# Mutating a nanobody against a NadR/Ttd14 AAA domain-containing protein

The target is a NadR/Ttd14 AAA domain-containing protein, or possibly one domain of it: MSCEKFYVITGASGAGKSTLLNALGERGISVMPEAALSIVQEQESSDGTRLPGTDLQAFMNAVMERNIRACEAAKSLPPPVFFDRGMPERIAHMKRLSLDRNPAYVEASQARRYANTVFVAEPWPEIYVCDQWRRAPFARAARSFEPTVLAYVDEGYTTCVLPKVSVERRVAFILAHVRRLRAGEAA

The starting binder is a 126-residue nanobody: EVQLVESGGGLVQPGGSLRLSCAASGFSSFGSGNIHWVRRAPGKGEELVARIQLLTEYTYYADSVKGRFTISADISKNTAYLQMNSLRVEDTAVYYCARVIVRVDPSGNPHYSEHWGQGTLVTVSS

Computed backbone of the complex, before any changes:
Amino acid sequence: MSCEKFYVITGASGAGKSTLLNALGERGISVMPEAALSIVQEQESSDGTRLPGTDLQAFMNAVMERNIRACEAAKSLPPPVFFDRGMPERIAHMKRLSLDRNPAYVEASQARRYANTVFVAEPWPEIYVCDQWRRAPFARAARSFEPTVLAYVDEGYTTCVLPKVSVERRVAFILAHVRRLRAGEAA
Amino acid sequence: EVQLVESGGGLVQPGGSLRLSCAASGFSSFGSGNIHWVRRAPGKGEELVARIQLLTEYTYYADSVKGRFTISADISKNTAYLQMNSLRVEDTAVYYCARVIVRVDPSGNPHYSEHWGQGTLVTVSS
Repeated sequence: MSCEKFYVITGASGAGKSTLLNALGERGISVMPEAALSIVQEQESSDGTRLPGTDLQAFMNAVMERNIRACEAAKSLPPPVFFDRGMPERIAHMKRLSLDRNPAYVEASQARRYANTVFVAEPWPEIYVCDQWRRAPFARAARSFEPTVLAYVDEGYTTCVLPKVSVERRVAFILAHVRRLRAGEAA
Repeated sequence: EVQLVESGGGLVQPGGSLRLSCAASGFSSFGSGNIHWVRRAPGKGEELVARIQLLTEYTYYADSVKGRFTISADISKNTAYLQMNSLRVEDTAVYYCARVIVRVDPSGNPHYSEHWGQGTLVTVSS
């Protein structure tokens, strides 16, 4: 069975996802950056207004459009390409916030399929030092984790939970799975 | 720095086989990034023939060589290979090995680091 060569890594905030994606990139694997963070940084550096606290609808539209463009740009990168989050969770998030969901966004997510296996980093309290950041973000991250996973399952993806281990071992875990999936595809 | 040396080229009859080697030296990081085999035929530009991502083992083949050519790598020997079977006259070219590393910046723009060998000539003729 042939699978798309674009893998999503998603999961809870603060669960080591960004560290893992950076580690993959440092090893010469193609990695696309997190769209929401990119939009925030661009708007803040340009005094733009498409931010969650200023214009949530415009922010979510910009994030979704960036995800769509990232899929197109990734076609020119050496595969596999790993994405820091994906389109299904953006659409589900718009729905949860009662925002307008342009039908073109739903169509784009359905038309531009990622690899069927989605890697997920679950909330991981054992590695955090308690402070005001960790207490508040962890509780919110834990509450939002299931809706994030369901967004992919509802679009027909299978999730693969990352082990709670060092970043080096998480990389090895992903490489082992990707090699097995590739071997199944070539068969 | 990284040095790549191709070998295994030569004259072969149509239908024959050759195995090209790309040996890397002077570095400790061969096991990351991609190895490309690129050919330049008379009267034509560059053609990406095959690519392998060294860590994930994902491969690419040009339509013109699918089923006839196989790319592989032995990281412990810092060497990549191109097995060329069922060779045709149109496969005549200088074959280059390149190591290509891509990094995507926070804005989504790719940046490439490339190291190229000097090439090896493959001639397929009766």

Numbering runs sequentially along each chain, with no antibody scheme. The site centers on two target loops, G28 to E34 and L77 to P80, and their flanking helices. The binder's CDR1 rests on target R27 and P78, while CDR2 covers a largely nonpolar patch formed by I29, P80, L175 and V178. CDR3 stretches across target V31, M32 and L77 to S38.

The structures and binding effects described here are a prediction model's presumably reasonable guesses, and none is measured. Each round mutates the best design so far, called the working design.

## Round 1: R51->M and L55->D

Binder R51 grazes target P78 and P79. Binder L55 lies against target R27, I29 and L175, with a backbone hydrogen bond to R179. Carrying both mutations, the binder is predicted to be greatly impaired relative to the starting design, which stays in place.

No reliable pose emerges. Putting a carboxylate against isoleucine and leucine is probably costly, though the methionine may also contribute.

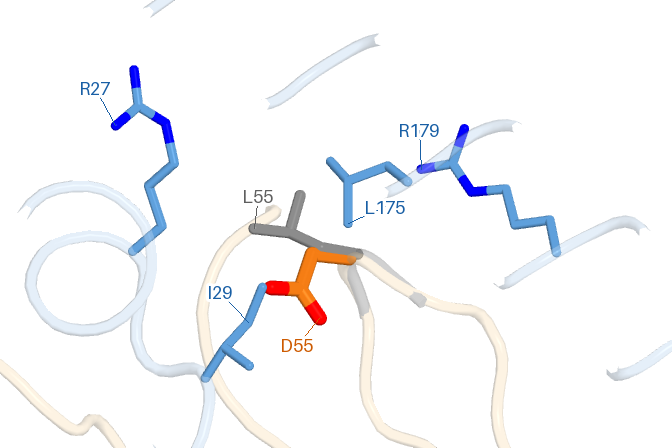
Binder L55->D, laid onto the earlier pose, with the old side chain gray, the new one orange and target R27, I29, L175 and R179 blue. Here and below, any dashes link polar atoms that lie close in one sampled model; the text counts only contacts that most of the models share.

## Round 2: V104->W and Y112->F

In CDR3, V104 sits on target V31, M32 and L77, and Y112 hydrogen-bonds to the backbone of target S76. The computed effect is strongly unfavorable for binding, and the pair is dropped.

The binder cannot be placed with confidence. Tryptophan may be too large for the valine's niche, and phenylalanine lacks tyrosine's hydrogen-bonding hydroxyl.

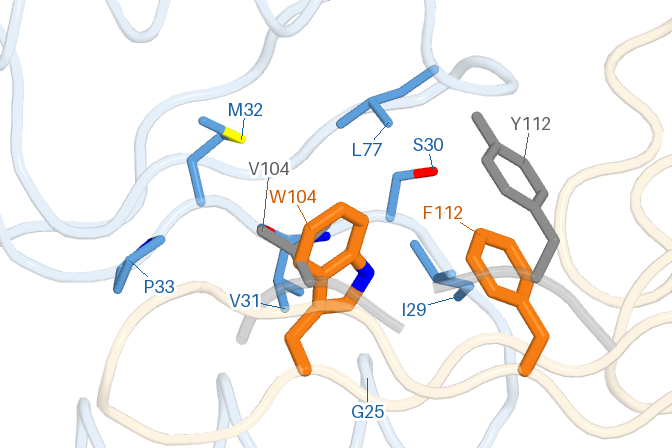
Binder V104->W and Y112->F, with target residues including V31, M32, P33 and L77.

## Round 3: T56->I and D105->W

Binder T56 contacts target I29, P80 and V178 from CDR2, while D105 in CDR3 only brushes target P33. The variant shows reduced predicted binding and is set aside.

I56 now meets target P80, L175 and R179, and W105 spreads over target L21, N22, V31 and P33, hydrogen-bonding to N22. However, binder Q53 loses its hydrogen bond to target G28, and binder E57 its salt bridge and backbone hydrogen bond to R182. The new packing apparently does not repay those polar losses.

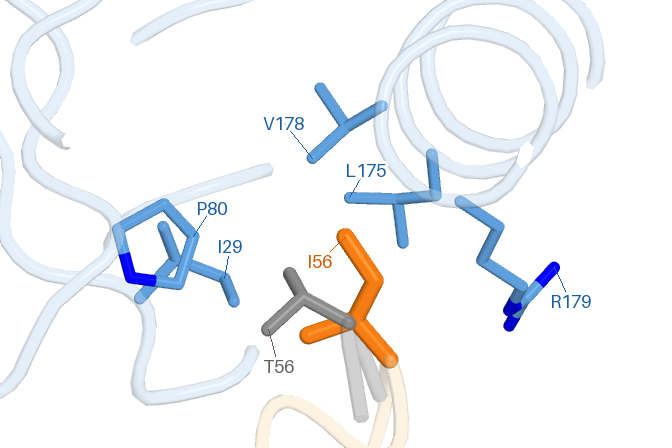
Binder T56->I among target I29, P80, L175, V178 and R179.

## Round 4: Y58->F and P106->L

Y58 in CDR2 nestles among target K5, P79, P80, V178 and R182 and hydrogen-bonds to Y7. P106 in CDR3 makes a backbone hydrogen bond to target S38. With these mutations introduced, the predicted verdict is improvement, and this becomes the working design.

F58 keeps the ring's packing without the bond to Y7. L106 keeps the backbone bond and adds target P33, L37, S38 and Q41 as packing partners. Replacing proline may also relax the loop, but the two mutations' shares cannot be separated here.

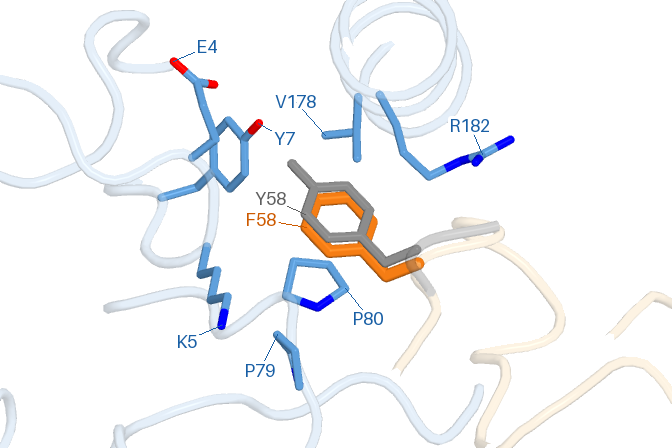
Binder Y58->F beside target K5, Y7, P79, P80, V178 and R182.

## Round 5: G33->W and N34->W

In CDR1, G33 shares a backbone-to-backbone hydrogen bond with target R27, and N34 leans on target P78. With two tryptophans, the binder is expected to bind far less well than the working design, which stands.

There is no dependable pose. Two adjacent indoles probably cannot fit where the backbones approach so closely.

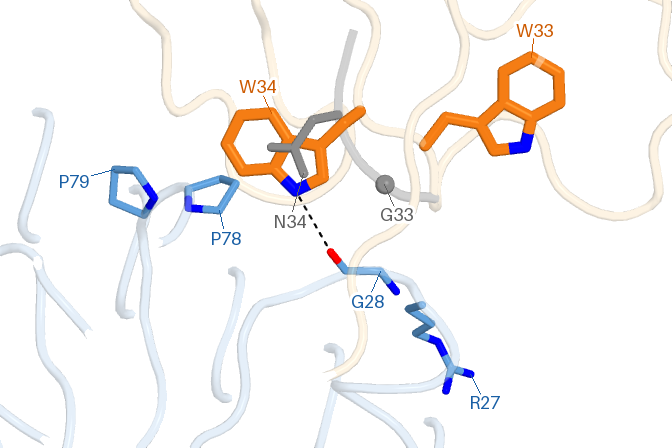
Binder G33->W and N34->W near target R27, G28, P78 and P79.

## Round 6: G33->S and L55->Q

Binder G33 bonds to the backbone of target R27, and binder L55 covers R27, I29 and L175. The modelled effect is highly unfavorable, so neither mutation is kept.

S33 scarcely reaches R27. Q55 retains target R27, I29 and the bond to R179 but gives up L175, and binder L106 comes off target L37. Both sites lose something, suggesting little tolerance even for modest changes in size or polarity.

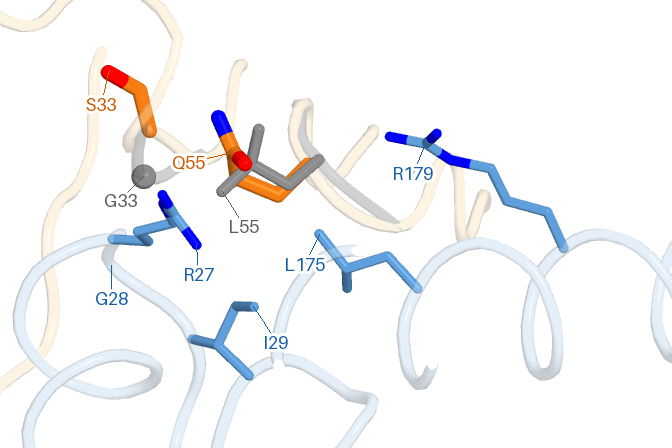
Binder G33->S and L55->Q with target R27, G28, I29, L175 and R179.

## Round 7: N34->E and L55->I

Binder N34 touches target P78, and L55 occupies the patch at target R27, I29 and L175. This variant shows sharply reduced binding in the prediction and is discarded.

No trustworthy pose is available to explain it. A charge beside the target proline could be responsible, as could isoleucine's branching close to the backbone.

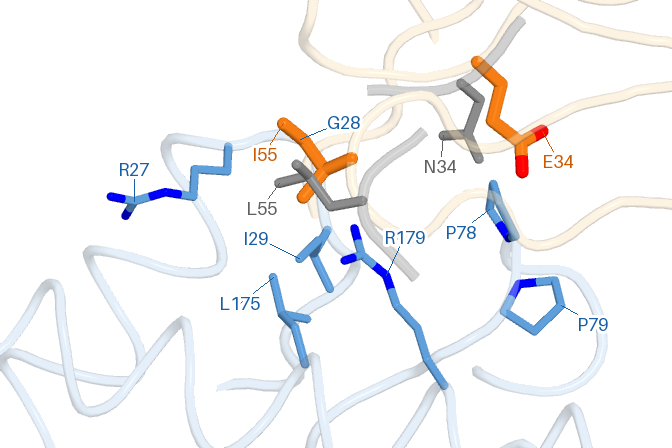
Binder N34->E and L55->I with target R27, I29, P78 and L175.

## Round 8: R103->Y and L106->Q

In CDR3, R103 rests on target G25, and L106 lies along target P33, L37, S38 and Q41. When both are replaced, the computed verdict is severe impairment, and the working design is retained.

Y103 finds no lasting contact, and Q106 keeps only the backbone bond to S38. Packing disappears at both positions, but which loss matters is unresolved.

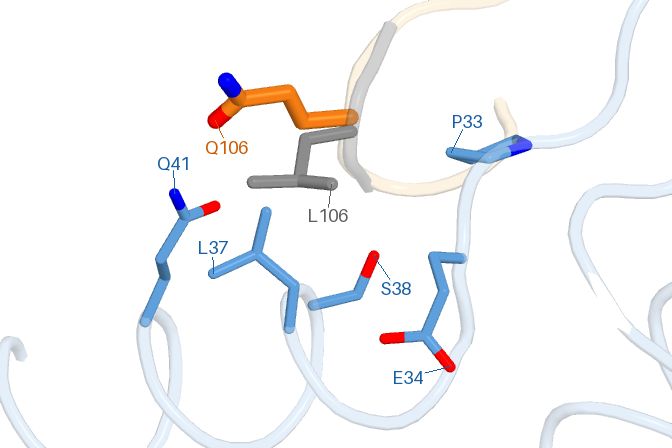
Binder L106->Q facing target P33, E34, L37, S38 and Q41.

## Round 9: L106->Y and Y112->G

Binder L106 has the same partners, from target P33 to Q41, while binder Y112 now only skims target S76 and L77. Carrying this pair, the binder is greatly impaired in predicted binding and goes no further.

Y106 holds P33, L37 and the bond to S38. G112 makes no stable contact, and binder V102 loses target P78. The tyrosine at 112 may support the shape of CDR3, which a flexible glycine would do poorly.

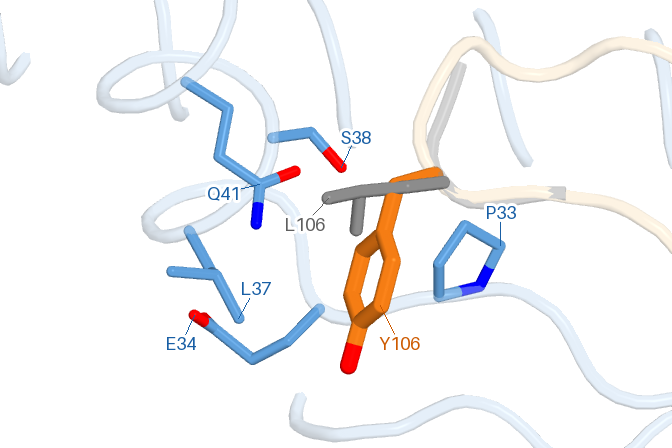
Binder L106->Y alongside target P33, E34, L37, S38 and Q41.

## Round 10: F58->Y and L106->R

Binder F58 sits among target K5, P79, P80, V178 and R182, and L106 against target P33, L37, S38 and Q41. The predicted effect is roughly neutral, leaving the working design as it is.

Y58 regains the bond to target Y7, while R106 keeps only the backbone bond to S38. Gain and loss may cancel. Alternatively, since this variant differs from the start only at 106, simply removing that proline may account for much of round 4's benefit.

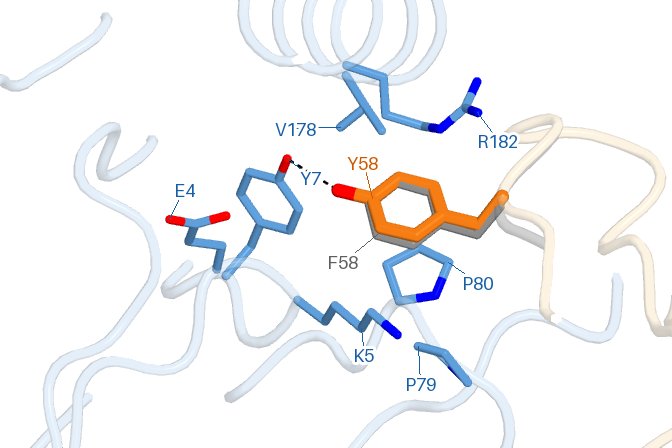
Binder F58->Y with target K5, Y7, P79, P80, V178 and R182.

## Round 11: G33->Y and F58->Y

Binder G33 pairs with the backbone of target R27, and F58 fills its niche by target P79, P80 and V178. The variant shows weaker modelled binding and is not adopted.

Y58 adds hydrogen bonds to target Y7 and the E4 backbone, but Y33 hardly meets R27. The bond to target G28 passes from binder Q53 to N34, Q53 picks up target P80, and binder T56 leaves target I29. As tyrosine at 58 appears tolerated in round 10, losing the glycine is the likelier cause.

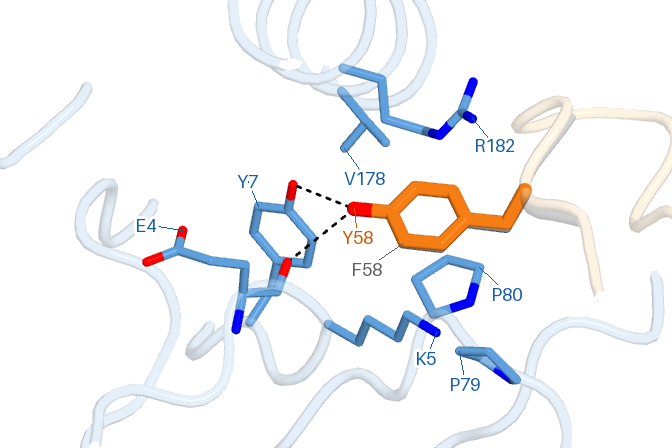
Binder F58->Y with target E4, K5, Y7, P79 and P80.

## Round 12: S32->N and S107->R

S32 in CDR1 lies against target R27, and S107 in CDR3 just reaches target R66. With both mutations in place, the expected verdict is better binding, and the variant becomes the working design.

N32 still contacts R27, and R107 lightly brushes target Q41, E42, S45 and R66. Attraction to E42 is conceivable, but the contacts do not really explain the gain.

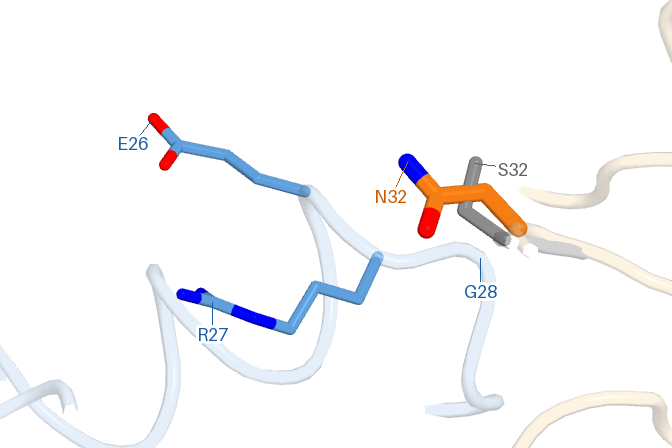
Binder S32->N next to target E26, R27 and G28.

## Round 13: N32->S and L106->P

Binder N32 touches target R27, and L106 now rests on target L37, S38 and Q41. With both starting residues restored, the binder is predicted to be impaired, so N32 and L106 stay.

S32 still touches R27, whereas P106 retains only the backbone bond to S38. Binder V104 regains target V31, and Y112 its bond to target S76, apparently without compensating. This fits proline being a poorer choice at 106, although position 32 may contribute.

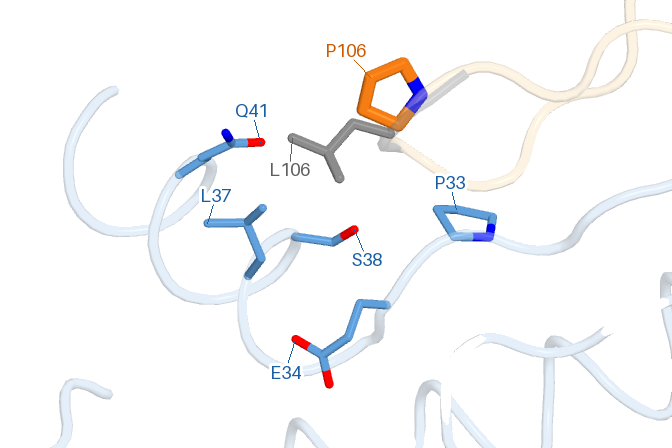
Binder L106->P opposite target P33, E34, L37, S38 and Q41.

## Round 14: N32->E and F58->M

Binder N32 adjoins target R27, and F58 contacts target K5, P79, P80, V178 and R182. The computed effect is unfavorable, and the pair is rejected.

E32 touches R27 without forming a salt bridge, and binder G33 loses its backbone bond there. M58 no longer reaches V178, so a flexible chain may fill this niche less well than a ring.

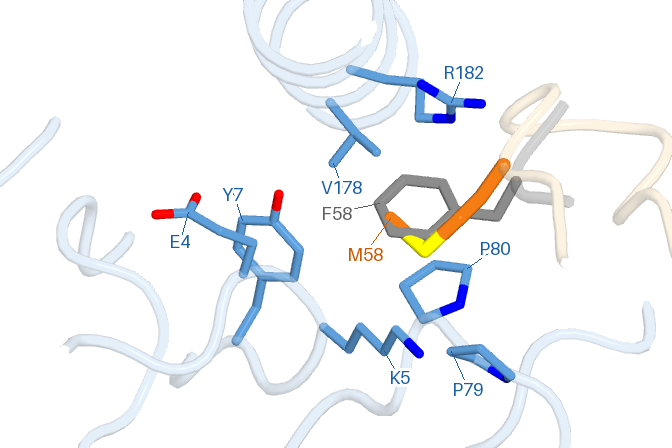
Binder F58->M amid target K5, P79, P80, V178 and R182.

## Round 15: L55->R and F58->P

These CDR2 residues span the nonpolar patch, L55 at target I29 and L175, and F58 around target P79, P80 and V178. The variant shows much poorer predicted binding and is abandoned.

The binder adopts a different pose, in which neither new residue holds a steady contact. A charge at 55 and a backbone constraint at 58 probably dismantle the CDR2 binding surface.

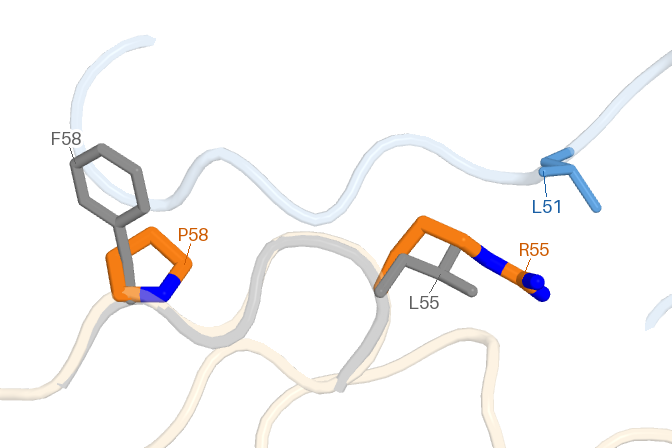
Binder L55->R and F58->P, with the old binder laid onto the new pose and target L51 drawn.

## Round 16: N34->M and T56->D

Binder N34 sits on target P78, and T56 on target P80 and V178. Once these mutations are made, the modelled verdict is severe impairment, and the working design stands.

The pose is too uncertain to read. Aspartate would probably pay heavily for shedding water against proline and valine, though methionine's part is unknown.

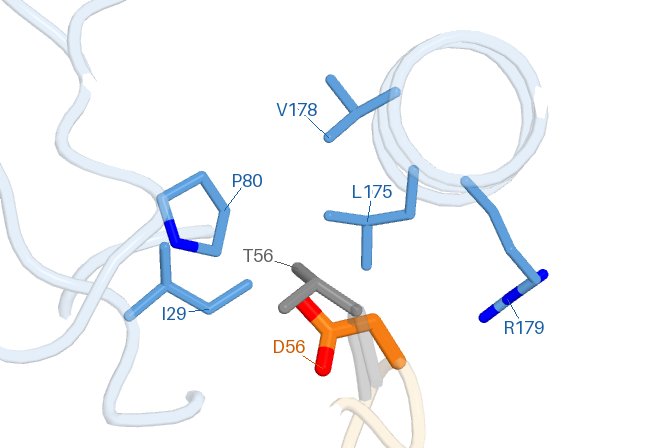
Binder T56->D with target I29, P80, L175, V178 and R179.

## Round 17: G108->F and N109->T

In CDR3, G108 makes glancing contact with target P33, and N109 has no consistent partner. Carrying these mutations, the binder is improved in predicted binding and becomes the working design.

F108 settles against target M32, P33, R66 and A70, while T109 still has no regular contact. Burying the ring on this largely nonpolar surface is the likely benefit, though no variant tests it alone.

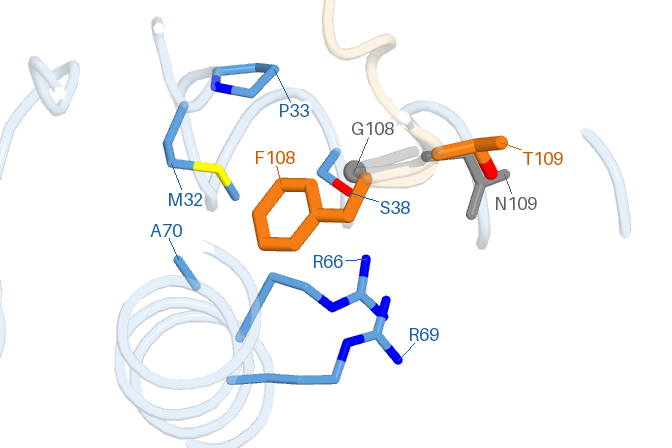
Binder G108->F and N109->T with target M32, P33, R66 and A70.

## Round 18: G33->L and T56->E

Binder G33 holds its backbone bond to target R27, and T56 touches target I29, P80 and V178. The predicted effect is strongly unfavorable, and neither mutation is carried forward.

L33 disengages, while E56 hydrogen-bonds to target Y7 and keeps only V178 of its old partners. Binder Q53 trades its bond to target G28 for contact with P80, binder R51 loses target P78, and binder L55 loses target R27. Added bulk and charge seem to unseat CDR1 and CDR2 together.

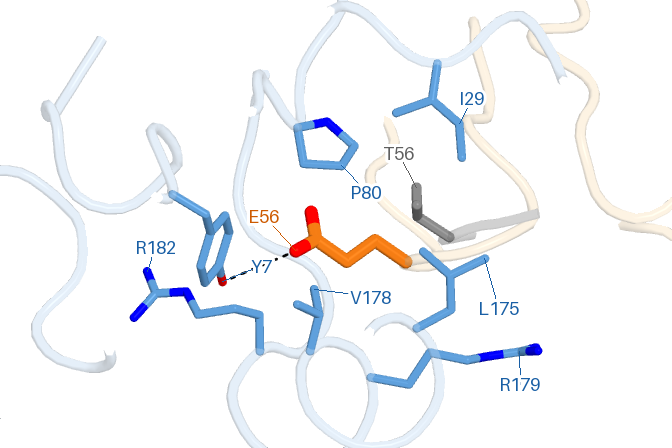
Binder T56->E with target Y7, I29, P80 and V178.

## The final design

The best design comes from round 17 and carries S32->N, Y58->F, P106->L, S107->R, G108->F and N109->T. It is predicted to bind far better than the start, with a confidently modelled interface.

Its sequence is: EVQLVESGGGLVQPGGSLRLSCAASGFSSFGNGNIHWVRRAPGKGEELVARIQLLTEFTYYADSVKGRFTISADISKNTAYLQMNSLRVEDTAVYYCARVIVRVDLRFTPHYSEHWGQGTLVTVSS

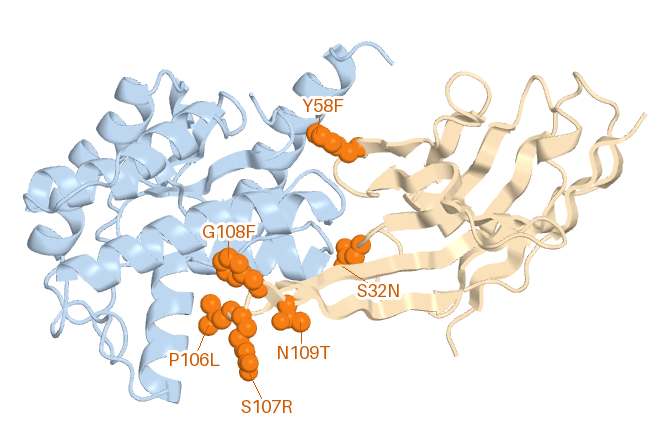
The final complex, with the target pale blue, the binder pale orange and side chains that differ from the start as orange spheres.

## What this target wants from a binder

The predictions favor a CDR2 with uncharged side chains on the target patch around I29, P80, L175 and V178: leucine at 55, threonine at 56 and an aromatic ring at 58. Polar links border this patch, from binder Q53 to target G28 and from binder E57 to target R182. In CDR1 they favor glycine at 33, bonded to the backbone of target R27, with asparagine on either side.

In CDR3, the favored arrangement keeps compact valines at 102 and 104, near target P78 and L77. It places leucine at 106 toward target L37 and Q41, although arginine appears tolerable there, and phenylalanine at 108 against target M32, P33, R66 and A70.

The predictions disfavor designs that replace binder G33, N34 or L55, put an acid at 56, crowd 104, restore proline at 106 or strip away the side chain at 112. Because the mutations come in pairs, these single-position preferences are inferences. Overall, the predictions favor extending CDR3's coverage while leaving the CDR1 and CDR2 packing undisturbed.